# Antibody mutations at the interface with SsgA

The target is sporulation and cell division protein SsgA: MRPSKVAITGLPVQLLLSPGAVLMPLRMDLAYDPGDPYAVRVLFTYPDTRRTVEWIMGRDLLAAGMAEPAGEGDVRIWPARTAARDAVHIRLSGLTGTALFEAPAEEIAAFLRATEAVVPSGTESRHLDMGALLTHLLAEG

The starting antibody Fv, with heavy (HC) and light (LC) chains each numbered sequentially: VH: QVQLVQSGAEVKKPGASVKVSCKASGYTFDSHLANWVRQAPGQGLEWMGEINVFLDLPYYDEKFQGRVTMTRDTSISTAYMELSRLRSDDTAVYYCARHDNSKGKLREYWGQGTTVTVSS VL: DIQMTQSPSFLSASVGDRVTITCRASQSVQSYLAWYQQKPEKAPKRLIYKASNLSSGVPSRFSGSGSGTEFTLTISSLQPEDFATYYCQQVLSASLTFGQGTKLEIK

Predicted starting complex, target first:
């Protein structure tokens, strides 16, 4: 029996655009495939243009960042409190610059719990699909 | 240059399923979303849902939850929409649409439409 | 789902007239609203995005305004090729709902 993929779609997130904290709403989707058990796939969608930006980050990194500042290099994650509800901040740095997102903590935590139910932390190697990984790398070029 | 080419017209009986394809040609890749919109005869546009072709992750309008399945085959640049348990009020033209915002120019591409007729 | 209601549903006007179509959202969509034109037997064409920005190639006689829950599409001097059905669409939420449409006929 193959473990199920886990996803959450349509999460409202805010992008901090500049000094003065201009917020832009985006949609965030999260996906977890047990065949790539260490990774979470993230897609951000701009509502006006429907442009999408994808990222891949470690499941353990995202989980750690929910509790305290975590990350190195181009992905940094830390918890935040807002007046309305608990949030998590995600900072992504790429070739075109740095972006800071504010995302709902409770929904991301629920997503992570669902991924733990299908592939518990510490059991990831039992689910690793080297054939799928190699196919992905060859498609990337 | 960029074209979305949909599969041909379909005639179906109530209770059957239909699967419409939408093949992208050209090089438009900054948006991973393929949208499906339908229009019954003499009626307005109705958004059905979309699929993130990168994540293989659909999002459906609540009206179609449980009856629609959106999939894709990236090896042939094709998105699919399947609607099950058809009824006569599913008779419509079904469109796919995609966006390309490369280099800051907003472009929107629509397929030619696929007429699905559901009759006994 | 966010409901989008257009008015009027049907409009008859003469060449040269100023035409105004209104779209109301059941809750705020900020400025994330698009306007579409659809001619008979053709796929829709986006005219306006983010409430007020003209899409490439759209004549300047088209304009959009509004924010929050109320939006307006204006054609400042109606031309014969503007005979079409017009739709608003909110694009803020994950479900991208259309208005019911406004059919514009030229007298």
């Amino acid at each position: 029996m193959r473990p199920s993929k886990v996803a959450i779609t349509g999460l409202p997130v805010q992008l901090l655009l500049s000094p003065g904290a201009v917020l832009m709403p985006l949609r965030m989707d999260l996906a977890y495939d047990p065949g790539d058990p260490y990774a979470v796939r993230v897609l951000f969608t701009y509502p006006d243009t429907r442009r999408t930006v994808e990222w891949i980050m470690g499941r353990d990194l995202l989980a750690a960042g929910m509790a305290e500042p975590a990350g190195e290099g181009d992905v940094r994650i830390w918890p935040a409190r807002t007046a309305a509800r608990d949030a998590v901040h995600i900072r992504l740095s790429g070739l075109t610059g740095t972006a800071l997102f504010e995302a709902p903590a409770e929904e991301i935590a629920a997503f992570l719990r669902a991924t733990e139910a299908v592939v518990p932390s510490g059991t990831e190697s039992r689910h690793l699909d080297m054939g799928a990984l190699l196919t992905h790398l060859l498609a990337e070029g | 240059q960029v074209q979305l080419v949909q599969s041909g017209a379909e005639v179906k009986k109530p209770g059957a399923s239909v699967k419409v394809s939408c093949k992208a040609s050209g090089y438009t890749f900054d948006s991973h979303l393929a949208n499906w919109v339908r229009q019954a005869p003499g009626q307005g546009l109705e958004w059905m849902g979309e699929i993130n072709v990168f994540l293989d992750l659909p999002y459906y309008d609540e009206k179609f939850q449980g009856r629609v399945t959106m999939t894709r085959d990236t090896s042939i640049s094709t998105a699919y929409m399947e609607l099950s348990r058809l009824r006569s009020d599913d008779t419509a033209v079904y469109y796919c649409a995609r966006h390309d915002n490369s280099k800051g120019k907003l472009r929107e591409y629509w397929g030619q439409g696929t007429t699905v007729t559901v009759s006994s | 789902d966010i409901q989008m209601t257009q008015s009027p549903s049907f409009l008859s006007a003469s060449v040269g007239d100023r035409v105004t179509i209104t779209c109301r959202a059941s809750q705020s969509v900020q400025s994330y609203l698009a306007w579409y034109q659809q001619k008979p037997e053709k796929a829709p064409k986006r005219l306006i995005y983010k409430a007020s920005n003209l899409s490439s190639g759209v004549p300047s006689r088209f304009s959009g305004s509004g924010s929050g829950t109320e939006f307006t599409l204006t054609i400042s001097s109606l031309q014969p090729e503007d005979f079409a059905t017009y739709y608003c669409q909110q694009v803020l939420s994950a479900s991208l709902t259309f208005g019911q449409g406004t059919k514009l006929e030229i007298k």

All structures and effects on binding here are computed rather than measured, each outcome reflecting how a structure prediction model rates the interface.

## Step 1: LC K50E

What happens when LC K50, in CDR-L2, becomes glutamate?

Prediction: LC K50E is expected to hurt, so the starting design remains the template, the best design so far. The lysine lies against target D48. The mutant cannot be placed reliably, but a negative charge beside that aspartate would plausibly turn attraction into repulsion.

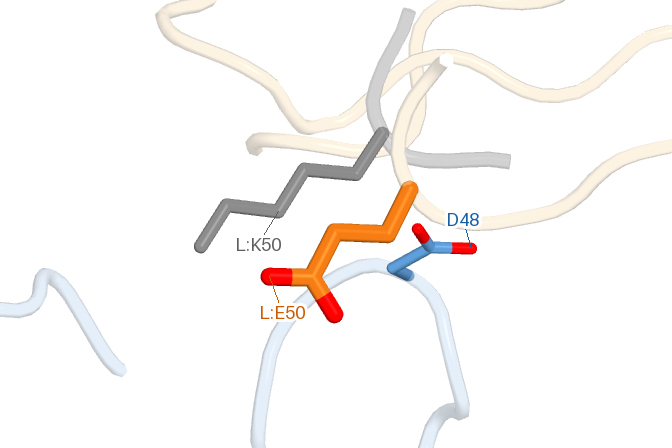
LC K50E beside target D48, with the old side chain gray, the new one orange and target residues blue. Each close-up shows one of several predicted models, with close polar atoms joined by dashes; the text counts only contacts that most of the models share.

## Step 2: LC L92F

How does phenylalanine compare with LC L92 in CDR-L3?

Prediction: LC L92F is inferior by the score, and leucine stays. It rests on target P25, a loop proline whose ring offers a small nonpolar surface. A rigid aromatic group may fit there less easily, though the mutant's structure is too uncertain to show this.

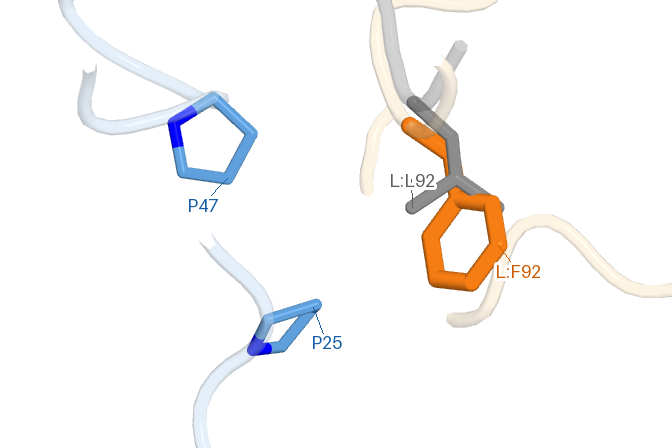
LC L92F with target P25 and P47.

## Step 3: LC A94S

What follows from changing LC A94, also in CDR-L3, to serine?

Prediction: LC A94S is predicted to be tolerated, with no gain, and the template keeps alanine. Its methyl group only grazes target G10 and R27. There may be room for an added hydroxyl, but the serine has no dependable modelled position.

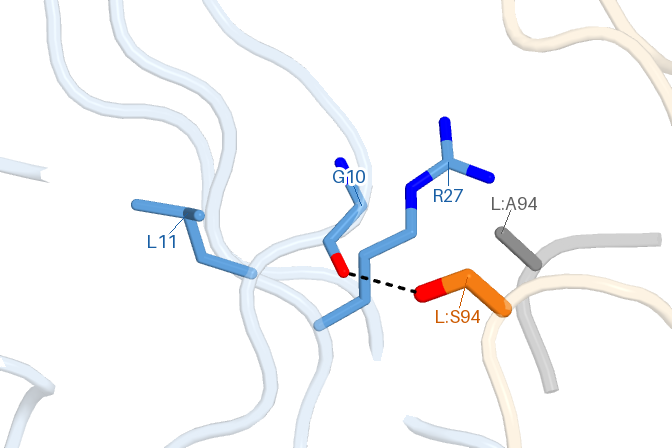
LC A94S with target G10, L11 and R27.

## Step 4: HC L55V

What is the effect of shortening HC L55, in CDR-H2, to valine?

Prediction: HC L55V is predicted to strengthen binding and enters the template. Leucine leans on target R41, whereas valine brushes target R41, L43 and E54, all in strands. Elsewhere, HC E50 gains packing against target R27, while HC L33, N52 and F54 lose theirs against target T52, L43 and E54, respectively. A compact side chain may let the loop settle differently, but these contacts do not clearly explain the gain.

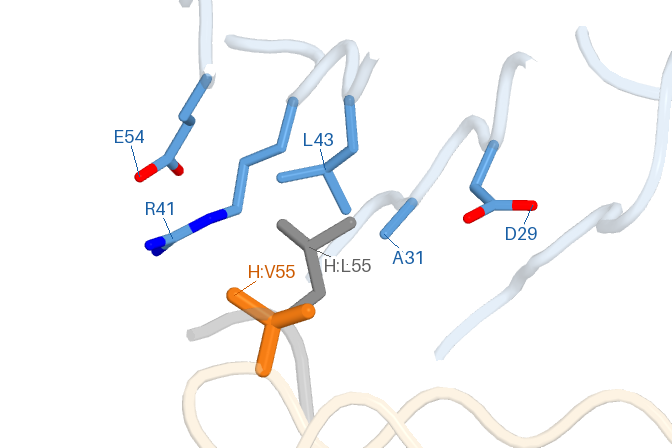
HC L55V with target D29, A31, R41, L43 and E54.

## Step 5: HC F54K

How does lysine fare in place of the neighboring HC F54?

Prediction: HC F54K is predicted to boost binding and is carried forward. In the current template, phenylalanine has no lasting contact with the target. Lysine forms a salt bridge with target E54. The likely benefit is that a flexible, positive side chain complements an acidic residue to which an aromatic ring offers little.

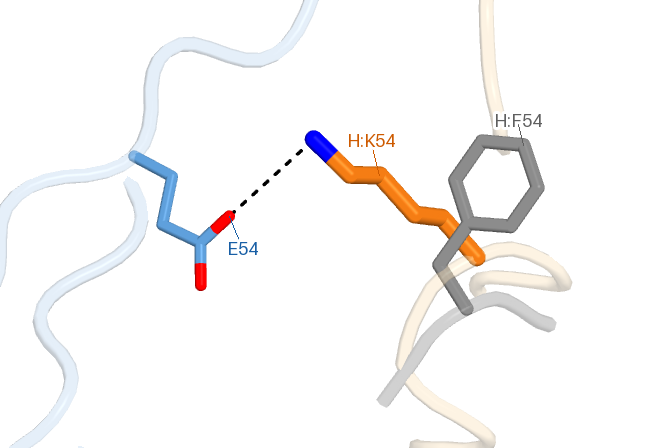
HC F54K with target E54.

## Step 6: HC L57Y

What does tyrosine do at HC L57, further along CDR-H2?

Prediction: HC L57Y is predicted to weaken binding and is set aside. Leucine sits against target T9 and D29, while tyrosine meets target A7 and A31 instead. The larger ring still finds a surface, but its new contacts apparently fail to make up for those it gives up.

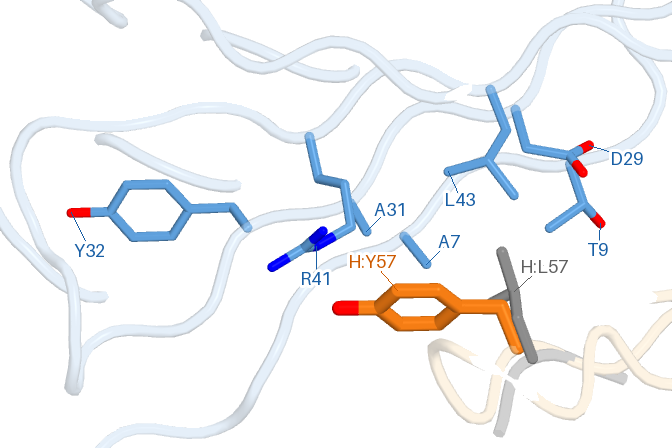
HC L57Y with target A7, T9, D29, A31, Y32, R41 and L43.

## Step 7: HC L57T

And if HC L57 becomes threonine?

Prediction: HC L57T is predicted to be severely damaging, so leucine remains. No trustworthy structure emerges for the mutant, but a shorter, more polar side chain may be unable to cover target T9 and D29. Together with the tyrosine result, this suggests a site suited to leucine's intermediate size and nonpolar shape.

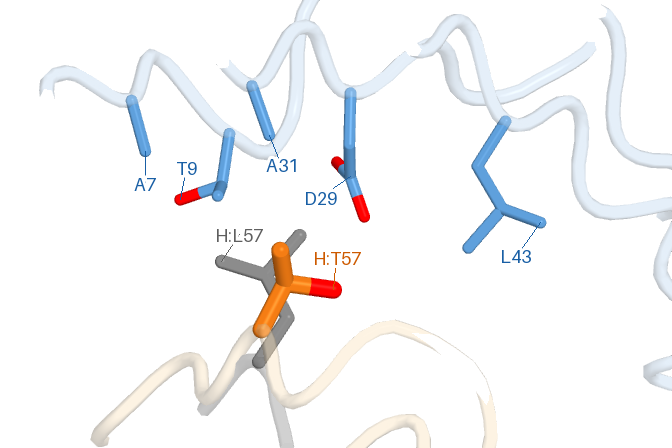
HC L57T with target A7, T9, D29, A31 and L43.

## Step 8: HC N101L

What comes of replacing HC N101, in CDR-H3, with leucine?

Prediction: HC N101L is about level with the template by the score and is not adopted. Asparagine skims target T49 and R51, and leucine packs more fully against both. Closer contact on this patch evidently need not improve the interface as a whole.

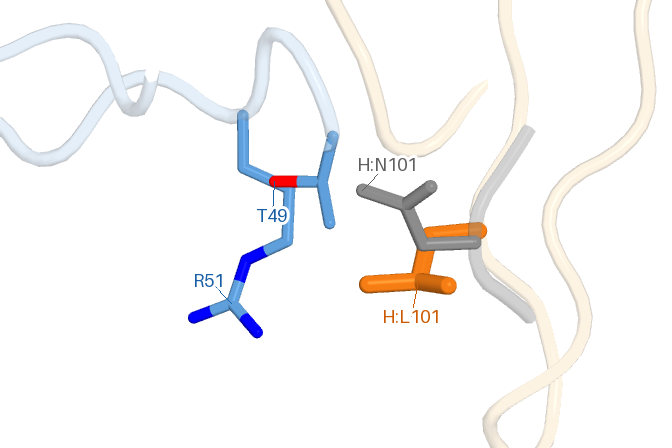
HC N101L with target T49 and R51.

## Step 9: HC V55T

How does the interface respond when HC V55 becomes threonine?

Prediction: HC V55T is predicted to diminish binding, and valine is retained. In this template valine lies against target R41, while threonine shifts to target L43. HC Y59 gains contact with target R27, but HC K54 loses its salt bridge to target E54 and HC L57 leaves target T9. Threonine has nearly valine's shape, so exchanging a methyl for a hydroxyl seems enough to disturb the loop's other contacts.

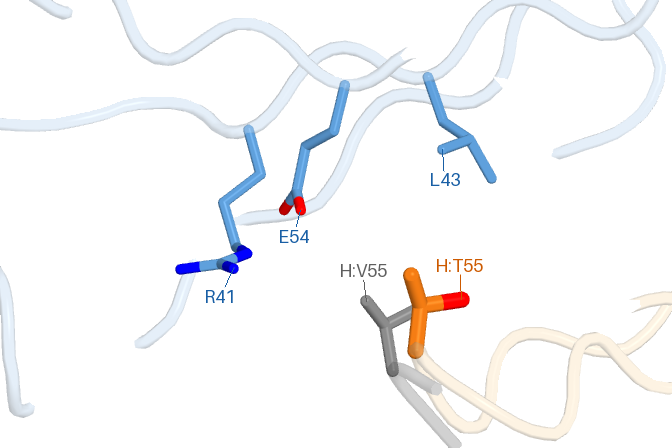
HC V55T with target R41, L43 and E54.

## Step 10: HC P58T

What if threonine replaces HC P58 in the same loop?

Prediction: HC P58T is far superior by the score and joins the template. Proline makes only glancing contact with target T9, whereas the new residue hydrogen-bonds to it through the backbone. Proline lacks an amide hydrogen and restricts backbone geometry, so removing it may be what permits the bond. Whether threonine's own side chain matters is untested.

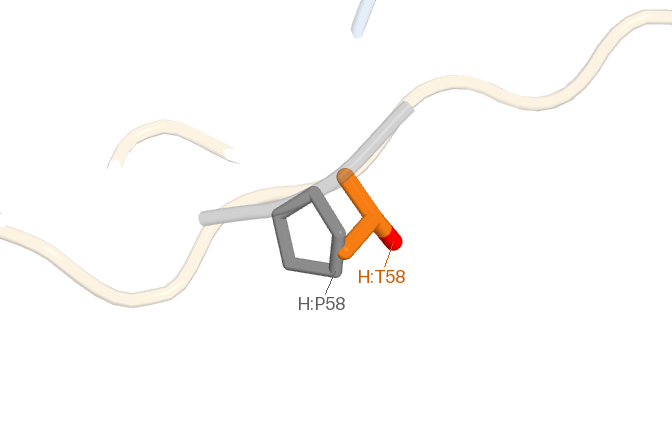
HC P58T, with no target residue near enough to be drawn.

## Step 11: LC Y32R

How does arginine compare with LC Y32 in CDR-L1?

Prediction: LC Y32R is expected to hurt and is not kept. Tyrosine spans target P25, P47 and D48. Arginine holds on to target P47 and D48 and adds a salt bridge to the aspartate, but loses target P25. Aromatic rings pack well against prolines, and the charge pair apparently cannot replace that fit.

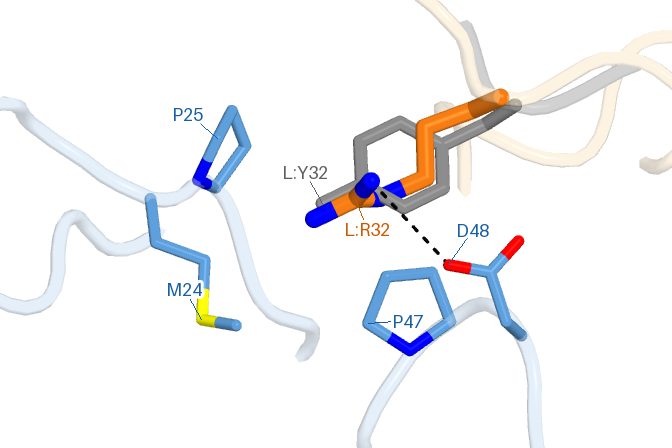
LC Y32R with target M24, P25, P47 and D48.

## Step 12: LC Y32I

What about isoleucine in place of LC Y32?

Prediction: LC Y32I is predicted to weaken binding, leaving tyrosine in place. Like arginine, isoleucine contacts target P47 and D48 but misses target P25. Since a charged and a nonpolar replacement share this loss, tyrosine's value probably lies in bridging the two prolines.

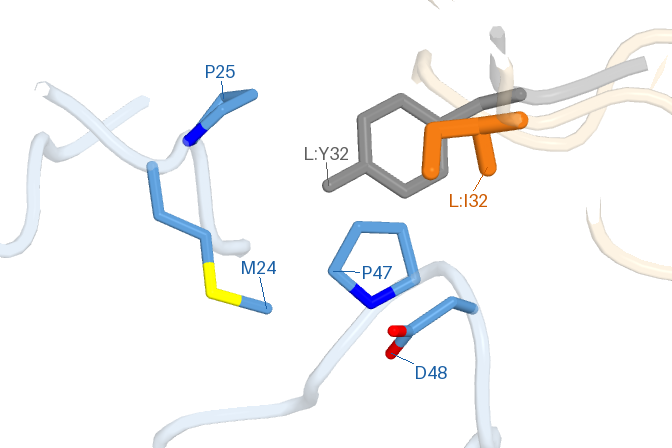
LC Y32I with target M24, P25, P47 and D48.

## Step 13: HC N101G

What happens when HC N101 is reduced to glycine?

Prediction: HC N101G is predicted to be neutral, and the template is unchanged. The faint contacts with target T49 and R51 disappear, while HC D30 gains a salt bridge to target R51. That bridge could offset a small loss, but the similar results for asparagine, leucine and glycine suggest this side chain contributes little.

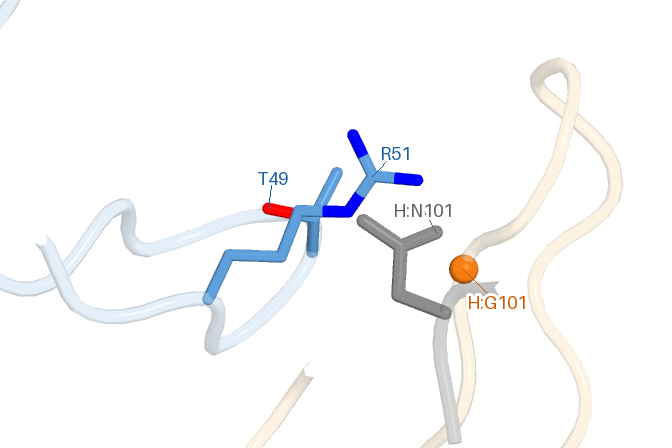
HC N101G with target T49 and R51.

## Step 14: LC A94G

How does glycine fare at LC A94?

Prediction: LC A94G is predicted to be damaging, so alanine stays. In the current template it nestles against target G10. Glycine keeps no stable contact, although LC V91 gains one with target D48. With serine tolerated earlier, the position seems to need at least a small side chain, either to fill space or to steady the loop.

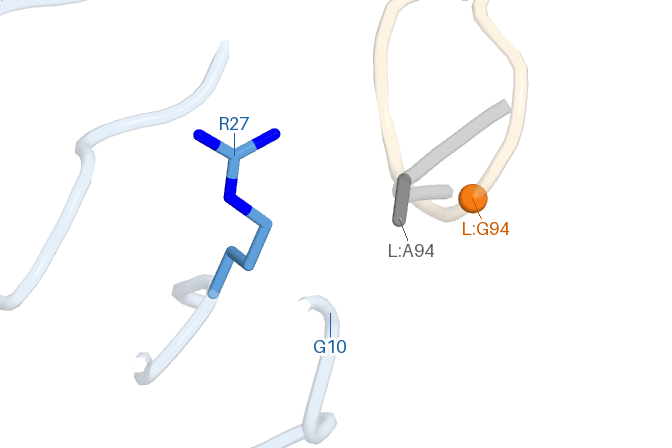
LC A94G with target G10 and R27.

## Step 15: LC Q30M

What does methionine change at LC Q30 in CDR-L1?

Prediction: LC Q30M leaves predicted binding about the same and is not carried forward. Both side chains lie against target P25. They are similar in length, so the contact may depend more on reach than on a polar or nonpolar tip.

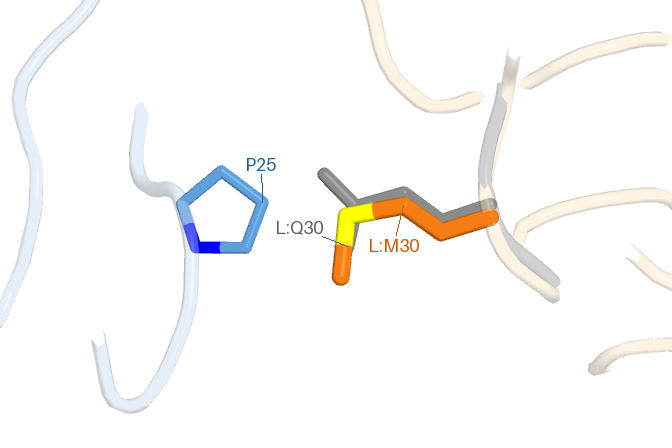
LC Q30M with target P25.

## Step 16: LC V91D

What results from putting aspartate at LC V91 in CDR-L3?

Prediction: LC V91D is predicted to diminish binding sharply and is rejected. Valine lightly touches target P47 and R50. Aspartate brings a negative charge close to target D48, and the likely repulsion seems to outweigh a new contact between LC A94 and target R27. Even a position with little direct contact can be sensitive to charge.

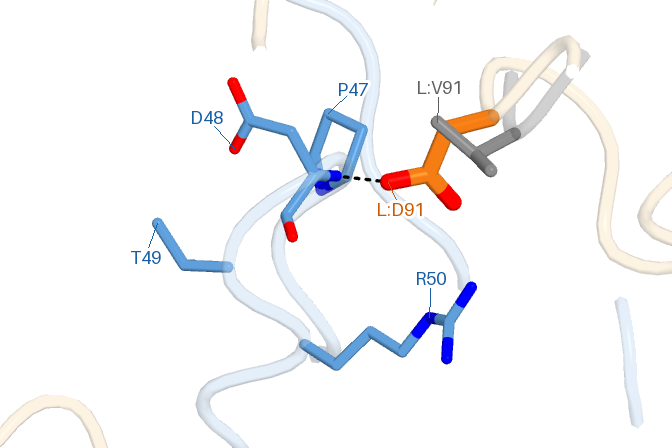
LC V91D with target P47, D48, T49 and R50.

## Step 17: HC L106R

How does arginine perform in place of HC L106 in CDR-H3?

Prediction: HC L106R is expected neither to help nor to hurt, and leucine stays. Arginine preserves the packing on target T49 and adds a salt bridge to target D48, but LC Y32 loses its contact with that aspartate. The gain and the loss may cancel.

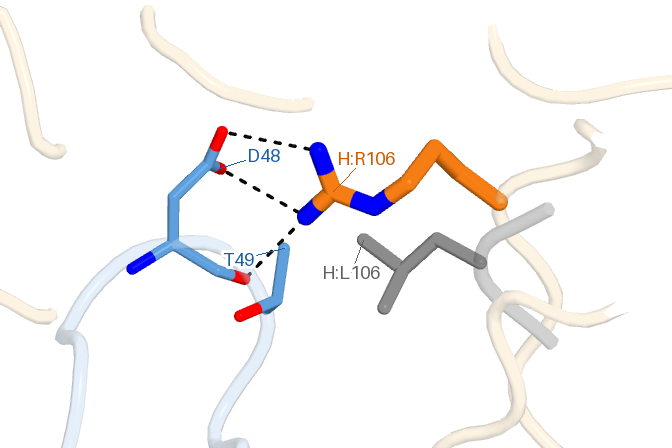
HC L106R with target D48 and T49.

## HC F54K, L55V and P58T together

The overall best design carries these three CDR-H2 mutations. It is far superior to the start by the score, and its interface is modelled with confidence.

Its sequence is: VH: QVQLVQSGAEVKKPGASVKVSCKASGYTFDSHLANWVRQAPGQGLEWMGEINVKVDLTYYDEKFQGRVTMTRDTSISTAYMELSRLRSDDTAVYYCARHDNSKGKLREYWGQGTTVTVSS VL: DIQMTQSPSFLSASVGDRVTITCRASQSVQSYLAWYQQKPEKAPKRLIYKASNLSSGVPSRFSGSGSGTEFTLTISSLQPEDFATYYCQQVLSASLTFGQGTKLEIK

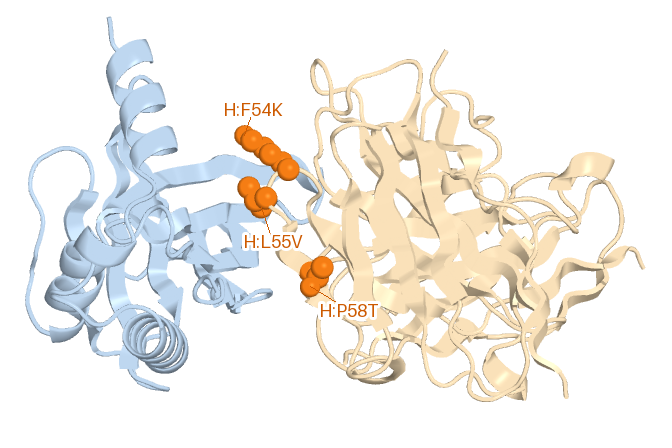
The whole final complex, with the target pale blue, the binder pale orange and side chains that differ from the start as orange spheres.

## What SsgA wants from a binder

In CDR-H2, the predictions favor a positive side chain at HC 54 to pair with target E54, a compact nonpolar valine at HC 55 against target R41 and L43, and leucine at HC 57 against target T9 and A31. At HC 58 they favor threonine over proline, probably for the backbone hydrogen bond to target T9.

On the light chain, they favor LC Y32 across target P25 and P47, LC L92 on target P25, a small side chain at LC 94 beside target G10, and LC K50 paired with target D48. The final model also surrounds target R50 with HC S31, L33, E50 and H99 and LC L96, with HC E50 forming salt bridges to target R27 and R50, though no step tests these positions. HC 101, HC 106 and LC 30 accept the replacements tried without a clear gain.

Above all, the predictions argue against aspartate at LC 91, near target D48, and threonine at HC 57. They also disfavor glutamate at LC 50, aromatic rings at HC 57 or LC 92, threonine at HC 55, glycine at LC 94, and giving up the ring of LC Y32, even in exchange for a salt bridge.